# Mutating a minibinder against a TerB family protein

A cysteine, flanked by a serine and a methionine, marks a largely helical site on a TerB family tellurite resistance protein from Bacteroidaceae. The site also includes aromatic rings, further methionines and several acidic side chains. A helical minibinder of 74 residues faces it, mainly through its first two helices.

Target sequence: MKLLSKEMFASEIRQYVHHDNYDAIEIAQYAFLCYSDYIITDEKLKEVVYEIMMMDADSCMEMDRIELVNYIENMLCIKI

Starting binder: MTKEQRERKEKLREKFQELYPKVFELFSREEAKEIFAERREVRRKNAGVTDLDEIFELGEAFIATLEELIKEKQ

Computed backbone of the complex, before any changes:
């Protein structure tokens, strides 16, 4: 299993969060695959991935585009 | 949204936050993928539903399913 870095995550998540058709379930599915198929040693990244994948559970767990971008940028100290 | 609906929504959030870690502790990656793939299918089928009480009922049904699956693994 490969290691997931903040840089790899940022590169991929940009495609989802800036997509014309924002789809919280699709983004959560991507986060779930990150959580299941990668080793995440960065605890803040693991927390972000975990929180995003919970959007798949129900609409009450969803963040909209602005909320999600702000959450990721604040937690990981990056710009996406 | 009514006060009762907001309280129901918050209870749902709390329950998912409680149950999700248990799923990943108790089930294999393949089992978890199947569980959440089935949930995703239900959500897609019901994407047109806008009635909050109906939406909450669907979420609560998934909670009951997760609770049953977790109980069987323990």
């Amino acid at each position: 299993m490969k290691l997931l870095s903040k840089e790899m995550f940022a590169s991929e998540i940009r495609q989802y969060v800036h997509h014309d058709n924002y789809d919280a379930i699709e983004i959560a599915q991507y986060a779930f695959l990150c959580y299941s198929d990668y080793i995440i040693t960065d605890e803040k990244l693991k927390e972000v991935v975990y929180e995003i994948m919970m959007m798949d559970a129900d609409s009450c767990m969803e963040m909209d585009r602005i909320e999600l971008v702000n959450y990721i940028e604040n937690m990981l100290c990056i710009k996406i | 949204m009514t006060k009762e609906q907001r309280e129901r929504k918050e209870k749902l959030r709390e329950k998912f936050q409680e149950l999700y870690p248990k799923v990943f502790e108790l089930f294999s990656r393949e089992e978890a993928k199947e569980i959440f793939a089935e949930r995703r299918e239900v959500r897609r089928k019901n994407a047109g539903v806008t009635d909050l009480d109906e939406i909450f009922e669907l979420g609560e049904a998934f909670i009951a399913t997760l609770e049953e699956l977790i109980k069987e693994k323990q």

Every structure and every change in binding described here is a prediction, with no measurement behind it. Each step mutates the current lead, meaning the best design so far, and is judged against it.

## Step 1: R43K

If we introduce R43K, should we expect the binder to improve? No, expect a steep decline.

In helix 2, the binder's Arg43 rests against target Ile25, Asp56 and Asp58, hydrogen-bonds to the backbone of Met55 and Asp56, and forms a salt bridge with Glu62. With lysine, the binder cannot be placed reliably. The charge is unchanged, so what is missing is probably arginine's forked guanidinium group, which can serve several partners at once.

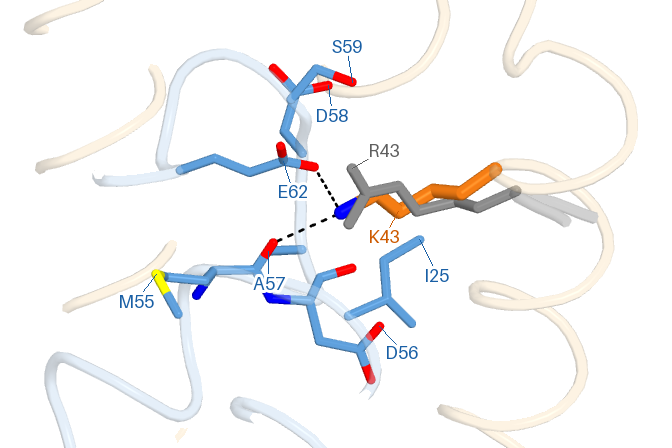
R43K near target Ile25, Met55, Asp56 and Glu62, with the old side chain in gray, the new one in orange and target residues in blue. Dashes in these pictures mark polar contacts in a single prediction; the discussion ignores those that don't recur across predictions.

## Step 2: R13D+K33N

Does the R13D+K33N variant outperform the current lead in predicted binding? No, it underperforms badly.

Arg13 in binder helix 1 touches target Cys60 and Met61 and hydrogen-bonds to the Cys60 backbone, while Lys33 in helix 2 lies against target Phe32. The double mutant has no dependable binding geometry. An aspartate may be unwelcome near this acidic surface, but the two mutations' effects cannot be separated.

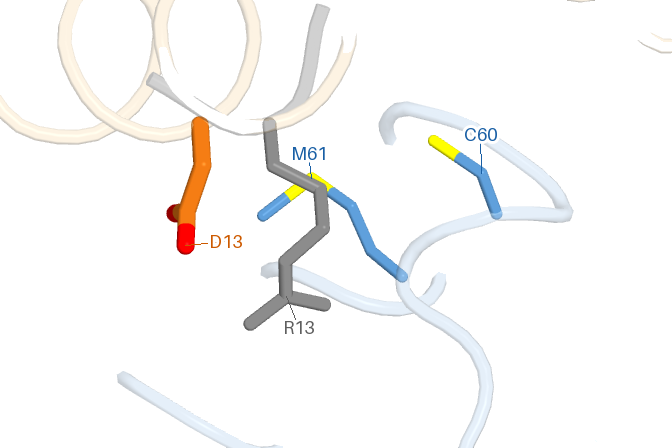
R13D beside target Cys60 and Met61.

## Step 3: F24K

Can F24K be regarded as beneficial for engaging the target? No, it is predicted to be detrimental.

Phe24 in binder helix 1 nestles among target Phe32, Tyr35 and Met53. Lysine keeps only Tyr35, adding a hydrogen bond to its backbone. New contacts elsewhere, from binder Arg43 to target Ser59 and from the binder's Gly59 backbone to target Asp58, do not compensate. This hydrophobic patch seems to prefer a ring to a charge.

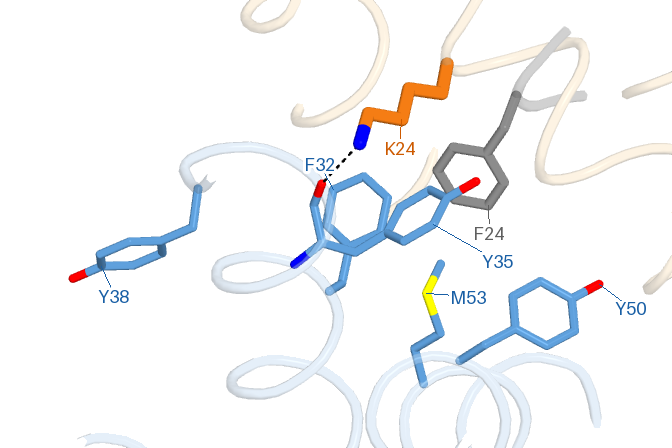
F24K among target Phe32, Tyr35, Tyr50 and Met53.

## Step 4: R40Y

How does predicted binding shift, if at all, with R40Y? It shifts sharply downward.

Arg40 in binder helix 2 runs along target Ile25 and Gln29 and pairs with Asp56. Tyrosine leaves the binder's placement uncertain. A rigid, neutral ring cannot form that salt bridge, and it may fit poorly where a flexible chain lies.

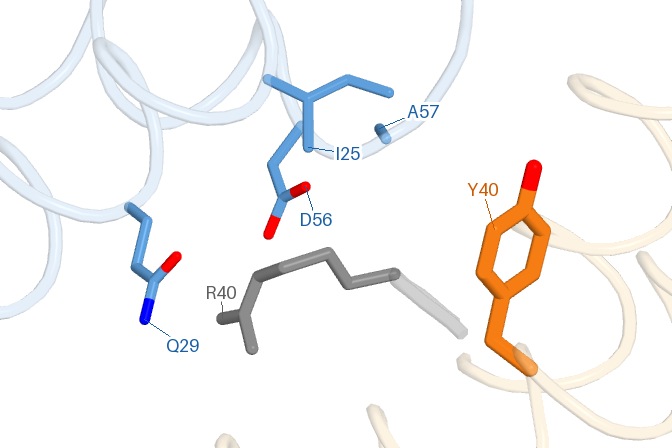
R40Y, overlaid on the current lead's pose, with target Ile25, Gln29, Asp56 and Ala57.

## Step 5: R44N

Is R44N an upgrade? No, it is predicted to be a major downgrade.

Arg44 in binder helix 2 forms a salt bridge with Asp23 in a target loop and leans on target Ile25. Asparagine loses the bridge and only grazes Ile25, which suggests that this position needs reach, positive charge or both.

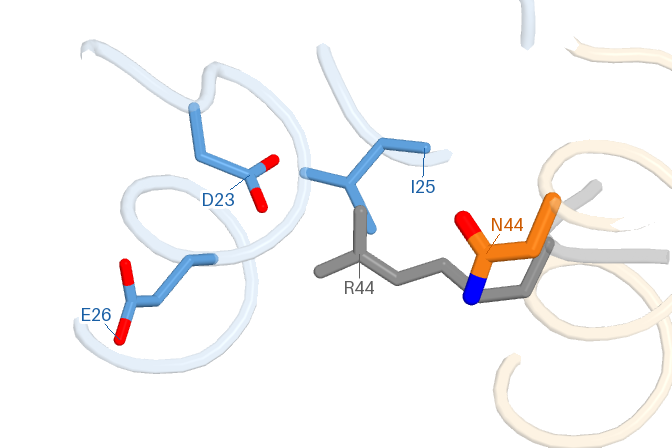
R44N opposite target Asp23, Ile25 and Glu26.

## Step 6: K33A

If we introduce K33A, should we expect a better binder? Yes, improvement is expected.

Binder position 33, in helix 2, contacts target Phe32 as either lysine or alanine, and binder Phe24 now also reaches target Tyr50. A methyl group may be all the Phe32 ring needs, and alanine favors a helix while sparing the cost of ordering a long side chain. K33A is carried forward.

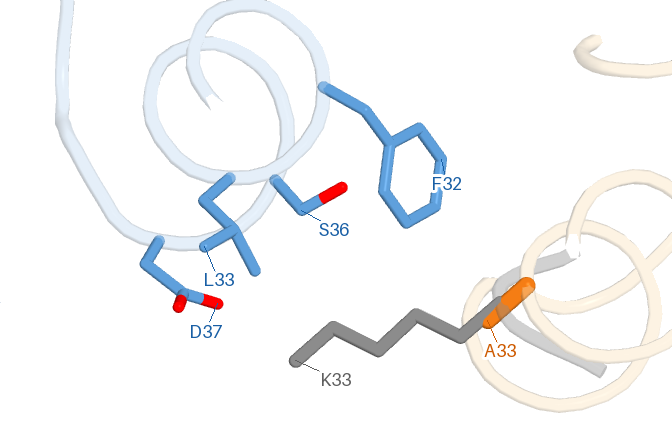
K33A with target Phe32, Leu33, Ser36 and Asp37.

## Step 7: R43W

Does the R43W variant outperform the current lead at binding? No, it is predicted to fall far short.

Binder Arg43 ties helix 2 to target Glu62 and to the backbone of Met55 and Asp56. Tryptophan yields no trustworthy model of the complex. Its bulky, uncharged ring is presumably a poor substitute in that polar network.

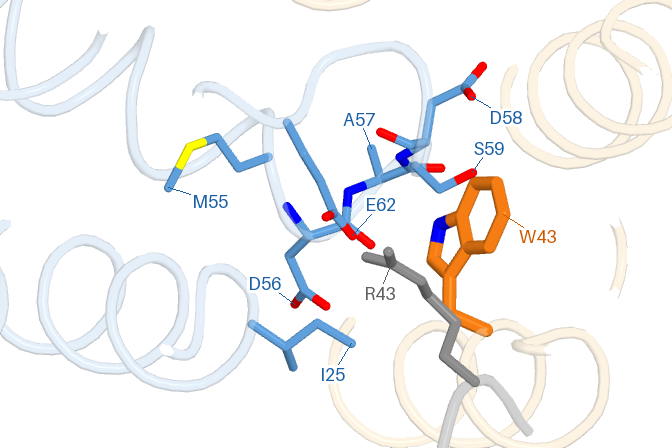
R43W near target Ile25, Met55, Asp56 and Glu62.

## Step 8: R29K

Can R29K be considered beneficial for engaging the target? No, its computed effect is detrimental.

In the current lead, Arg29 of helix 2 touches target Ser36 and forms a salt bridge with Asp37. Lysine keeps Ser36 but trades the bridge for a hydrogen bond to the target's Tyr35 backbone. Binder Phe36 also loses contact with target Phe32. Positive charge alone appears insufficient here.

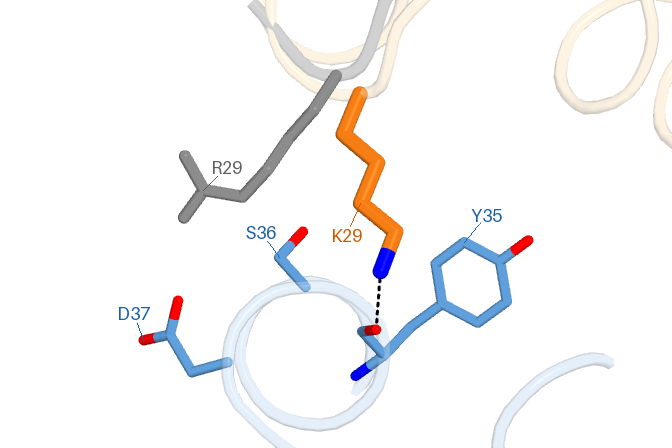
R29K beside target Tyr35, Ser36 and Asp37.

## Step 9: R29E

Which way, if any, does modelled binding shift with R29E? It shifts downward.

Glutamate at the same binder position gives up the salt bridge to target Asp37 and merely brushes Phe32 and Ser36. Charge repulsion may contribute, but since lysine also does worse, the lost bridge is the simpler shared explanation.

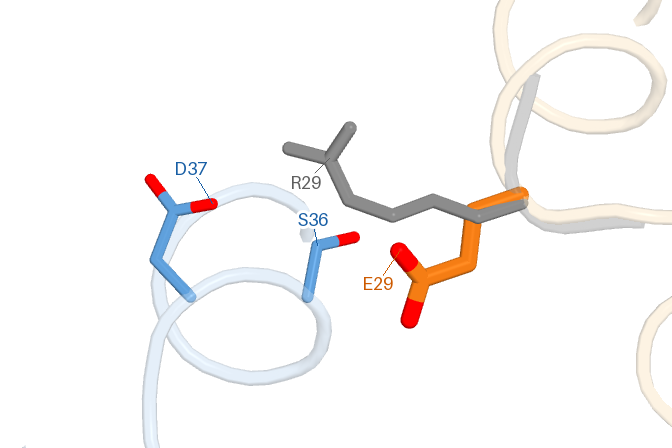
R29E beside target Ser36 and Asp37.

## Step 10: R39Q

Is R39Q an upgrade? Yes, a predicted upgrade.

Arg39 in binder helix 2 hydrogen-bonds to the target's Ala57 backbone and pairs with Asp58. Glutamine retains only the hydrogen bond. Elsewhere, binder Tyr20, Arg43 and Ile55 gain contact with target Met53, Ser59 and Cys60, respectively. Binder Phe16 parts from target Asp58, and Arg43 loses its bond to the target's Asp56 backbone.

The salt bridge seems dispensable, and the gain may come from the interface resettling, though the contacts give no clear cause. The current lead becomes K33A+R39Q.

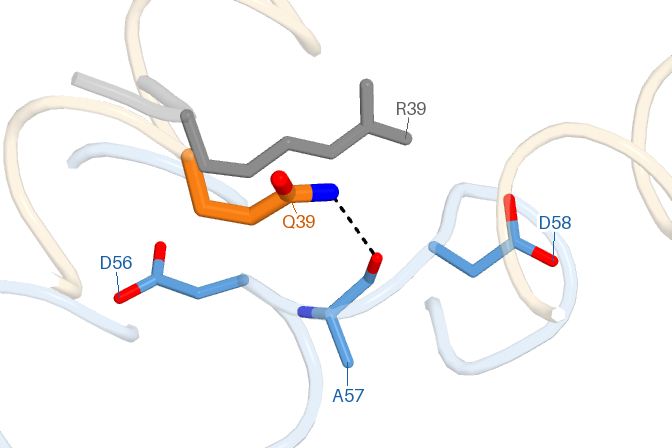
R39Q with target Asp56, Ala57 and Asp58.

## Step 11: R13F

Should we expect the binder to improve if we introduce R13F? No, expect no meaningful change.

In the current lead, Arg13 of helix 1 forms a salt bridge with target Glu51 and touches Met61. Phenylalanine lies against Glu51, Met54 and Met61, so added nonpolar contact plausibly offsets the lost charge pair. The mutation is not kept.

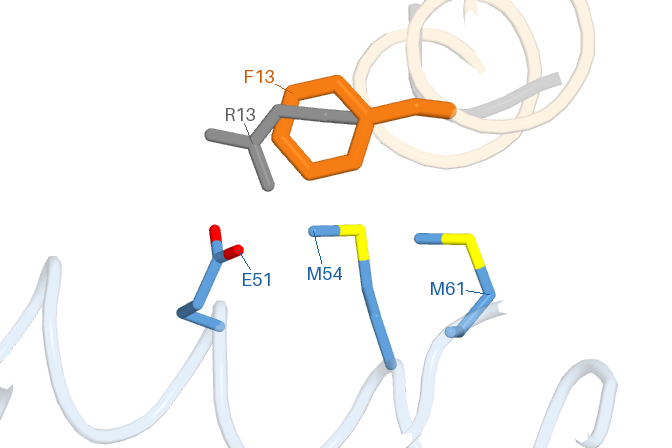
R13F among target Glu51, Met54 and Met61.

## Step 12: R13K

Does the R13K variant outperform the current lead at binding? No, they are predicted to perform alike.

Lysine at binder position 13 keeps target Met61 but drops the bridge to Glu51, while binder Tyr20 gains a hydrogen bond to target Asp56. The bridge may be worth little, or the new bond may make up for it. Arg13 stays in the current lead.

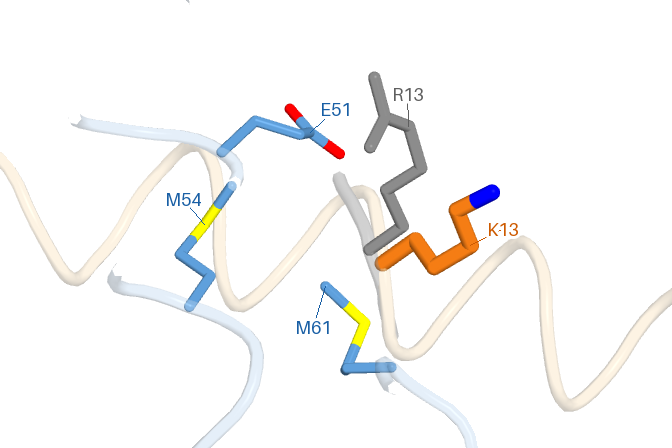
R13K among target Glu51, Met54 and Met61.

## Step 13: R43Y+F56T

Can R43Y+F56T be regarded as beneficial for engaging the target? No, it is predicted to be highly detrimental.

The pair removes both binder Arg43, with its bonds to target Met55 and Glu62, and the Phe56 ring in binder helix 3, which rests on target Cys60. No convincing docked arrangement emerges. The earlier mutations at position 43 make tyrosine a likely culprit, but F56T may contribute too.

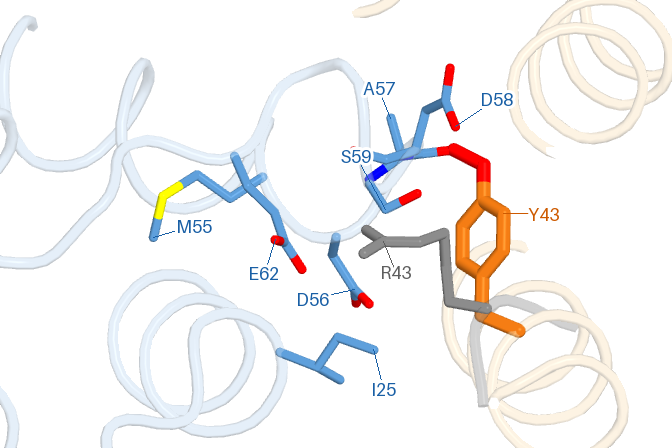
R43Y near target Ile25, Met55, Asp58 and Glu62.

## Step 14: R43I

How does computed binding shift, if at all, with R43I? It shifts downward.

Isoleucine in binder helix 2 finds a seat against target Ile25, Asp56 and Asp58. It cannot, however, reproduce arginine's hydrogen bond to the Met55 backbone or its salt bridge with Glu62. Packing apparently does only part of this position's job.

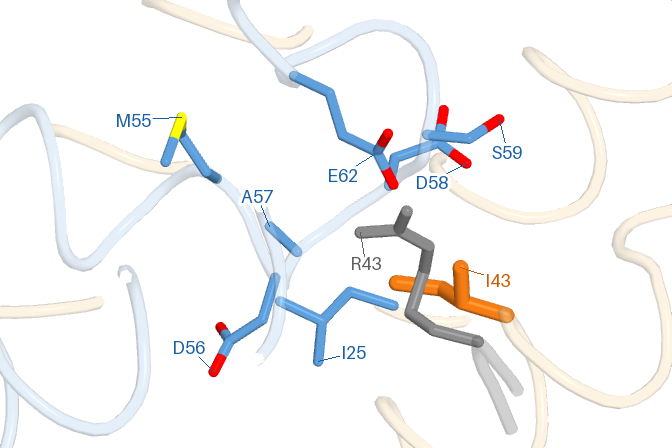
R43I near target Ile25, Asp56, Asp58 and Glu62.

## Step 15: R43L+I55Y

Is R43L+I55Y an upgrade? No, the prediction is a large downgrade.

Leucine at binder position 43 touches target Ile25, Asp56 and Asp58 but makes none of arginine's polar bonds. In binder helix 3, replacing Ile55 with tyrosine moves that contact from target Cys60 to Ser59. The drop exceeds that of R43I, which could reflect leucine's shape, the tyrosine or both.

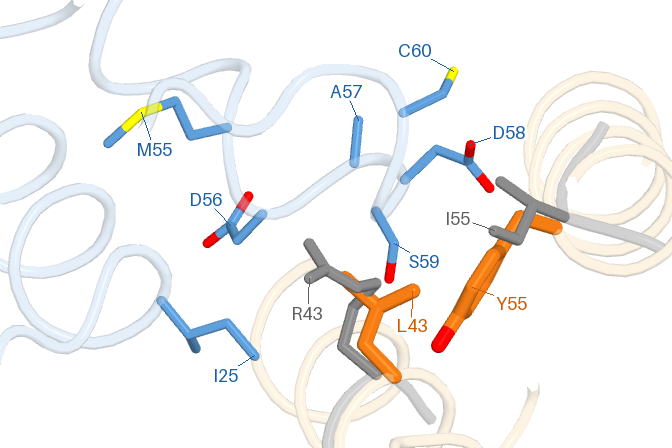
R43L+I55Y with target Ile25, Asp56, Asp58, Ser59 and Cys60.

## Step 16: F36Y

If we introduce F36Y, should we expect the binder to improve? No, expect a decline.

Position 36 in binder helix 2 meets target Phe32 with either ring, so the contacts do not explain the result. One possibility is that the added hydroxyl is partly buried without a hydrogen-bonding partner.

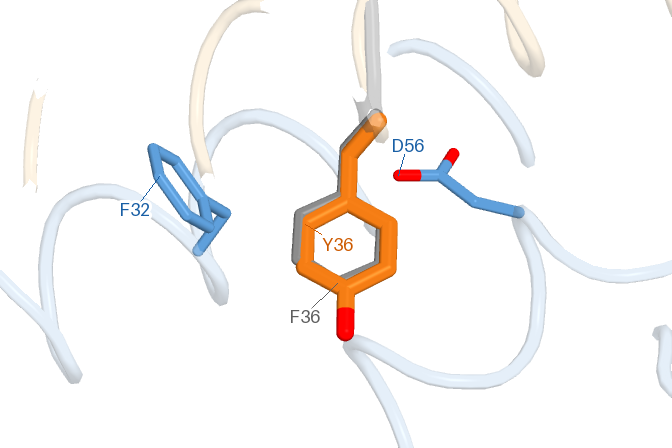
F36Y with target Phe32 and Asp56.

## Step 17: R43V

Does the R43V variant outperform the current lead in modelled binding? No, it underperforms.

Of binder Arg43's partners, the short valine keeps only target Ile25, and a new contact between binder Phe16 and target Met54 does not close the gap. As with the other replacements here, losing the guanidinium group's bonds is the likely cost.

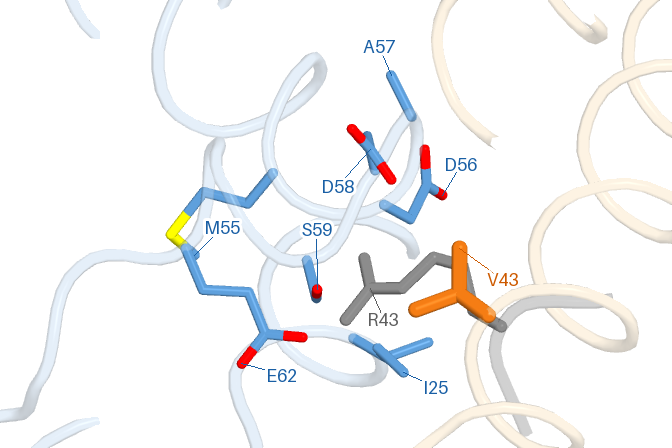
R43V near target Ile25, Met55, Asp58 and Glu62.

## Step 18: R13Y+P21D

Can R13Y+P21D be regarded as beneficial for engaging the target? Yes, it is predicted to be beneficial.

Both mutations lie in binder helix 1. Tyr13 replaces the salt bridge to target Glu51 with a hydrogen bond and spreads its ring over Glu51, Met54 and Met61. Where binder Pro21 simply touches target Tyr50, Asp21 hydrogen-bonds to it through both backbone and side chain. Binder Phe16 regains target Asp58, and binder Arg43 recovers its bond to the target's Asp56 backbone.

Tyrosine combines packing with a polar tip, and replacing proline frees a backbone NH. Either could help, and neither is tested alone. Both mutations are kept.

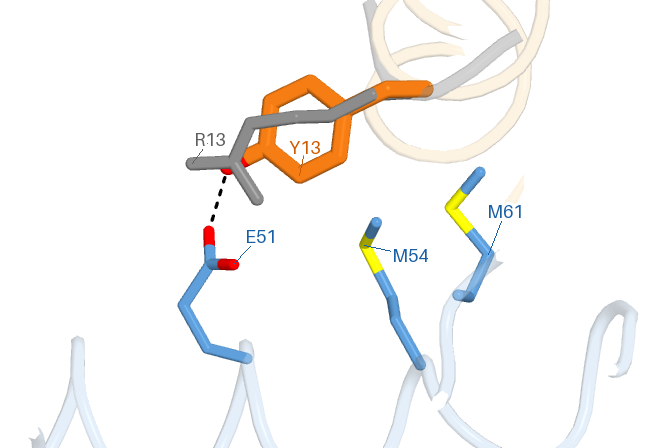
R13Y among target Glu51, Met54 and Met61.

## The resulting design

The best design overall is R13Y+P21D+K33A+R39Q. Its predicted binding is far better than that of the starting binder, and its interface is modelled with confidence.

Final sequence: MTKEQRERKEKLYEKFQELYDKVFELFSREEAAEIFAEQREVRRKNAGVTDLDEIFELGEAFIATLEELIKEKQ

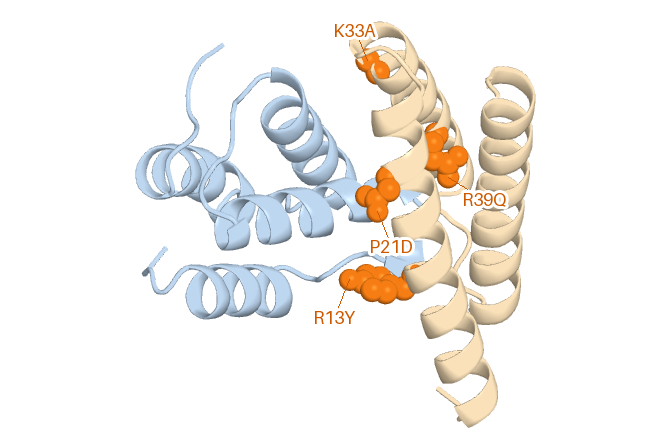
The whole final complex, with the target in pale blue, the binder in pale orange and the side chains that differ from the start as orange spheres.

## What this target wants from a binder

The predictions favor arginines at binder positions 29, 40, 43 and 44, facing target Asp37, Asp56, Glu62 and Asp23, respectively. Arg43 also grips the target's backbone, and every variant that replaces it does worse. Positive charge is not needed everywhere in helix 2: a small alanine is preferred at 33, and a neutral, hydrogen-bonding glutamine at 39.

They also favor aromatic rings against the target's nonpolar surface, with binder Phe24 against target Phe32, Tyr35 and Met53, and binder Phe36 against target Phe32. Binder Phe16 and Tyr20 add further packing, though neither is varied. Binder position 13 tolerates arginine, lysine or phenylalanine, and the best result pairs tyrosine there with aspartate at 21, offering hydrogen bonds to target Glu51 and Tyr50.

The changes to avoid in the binder are replacing any of the four salt-bridging arginines (even with lysine at 29 or 43), putting a charged lysine at 24, and adding a hydroxyl to the ring at 36.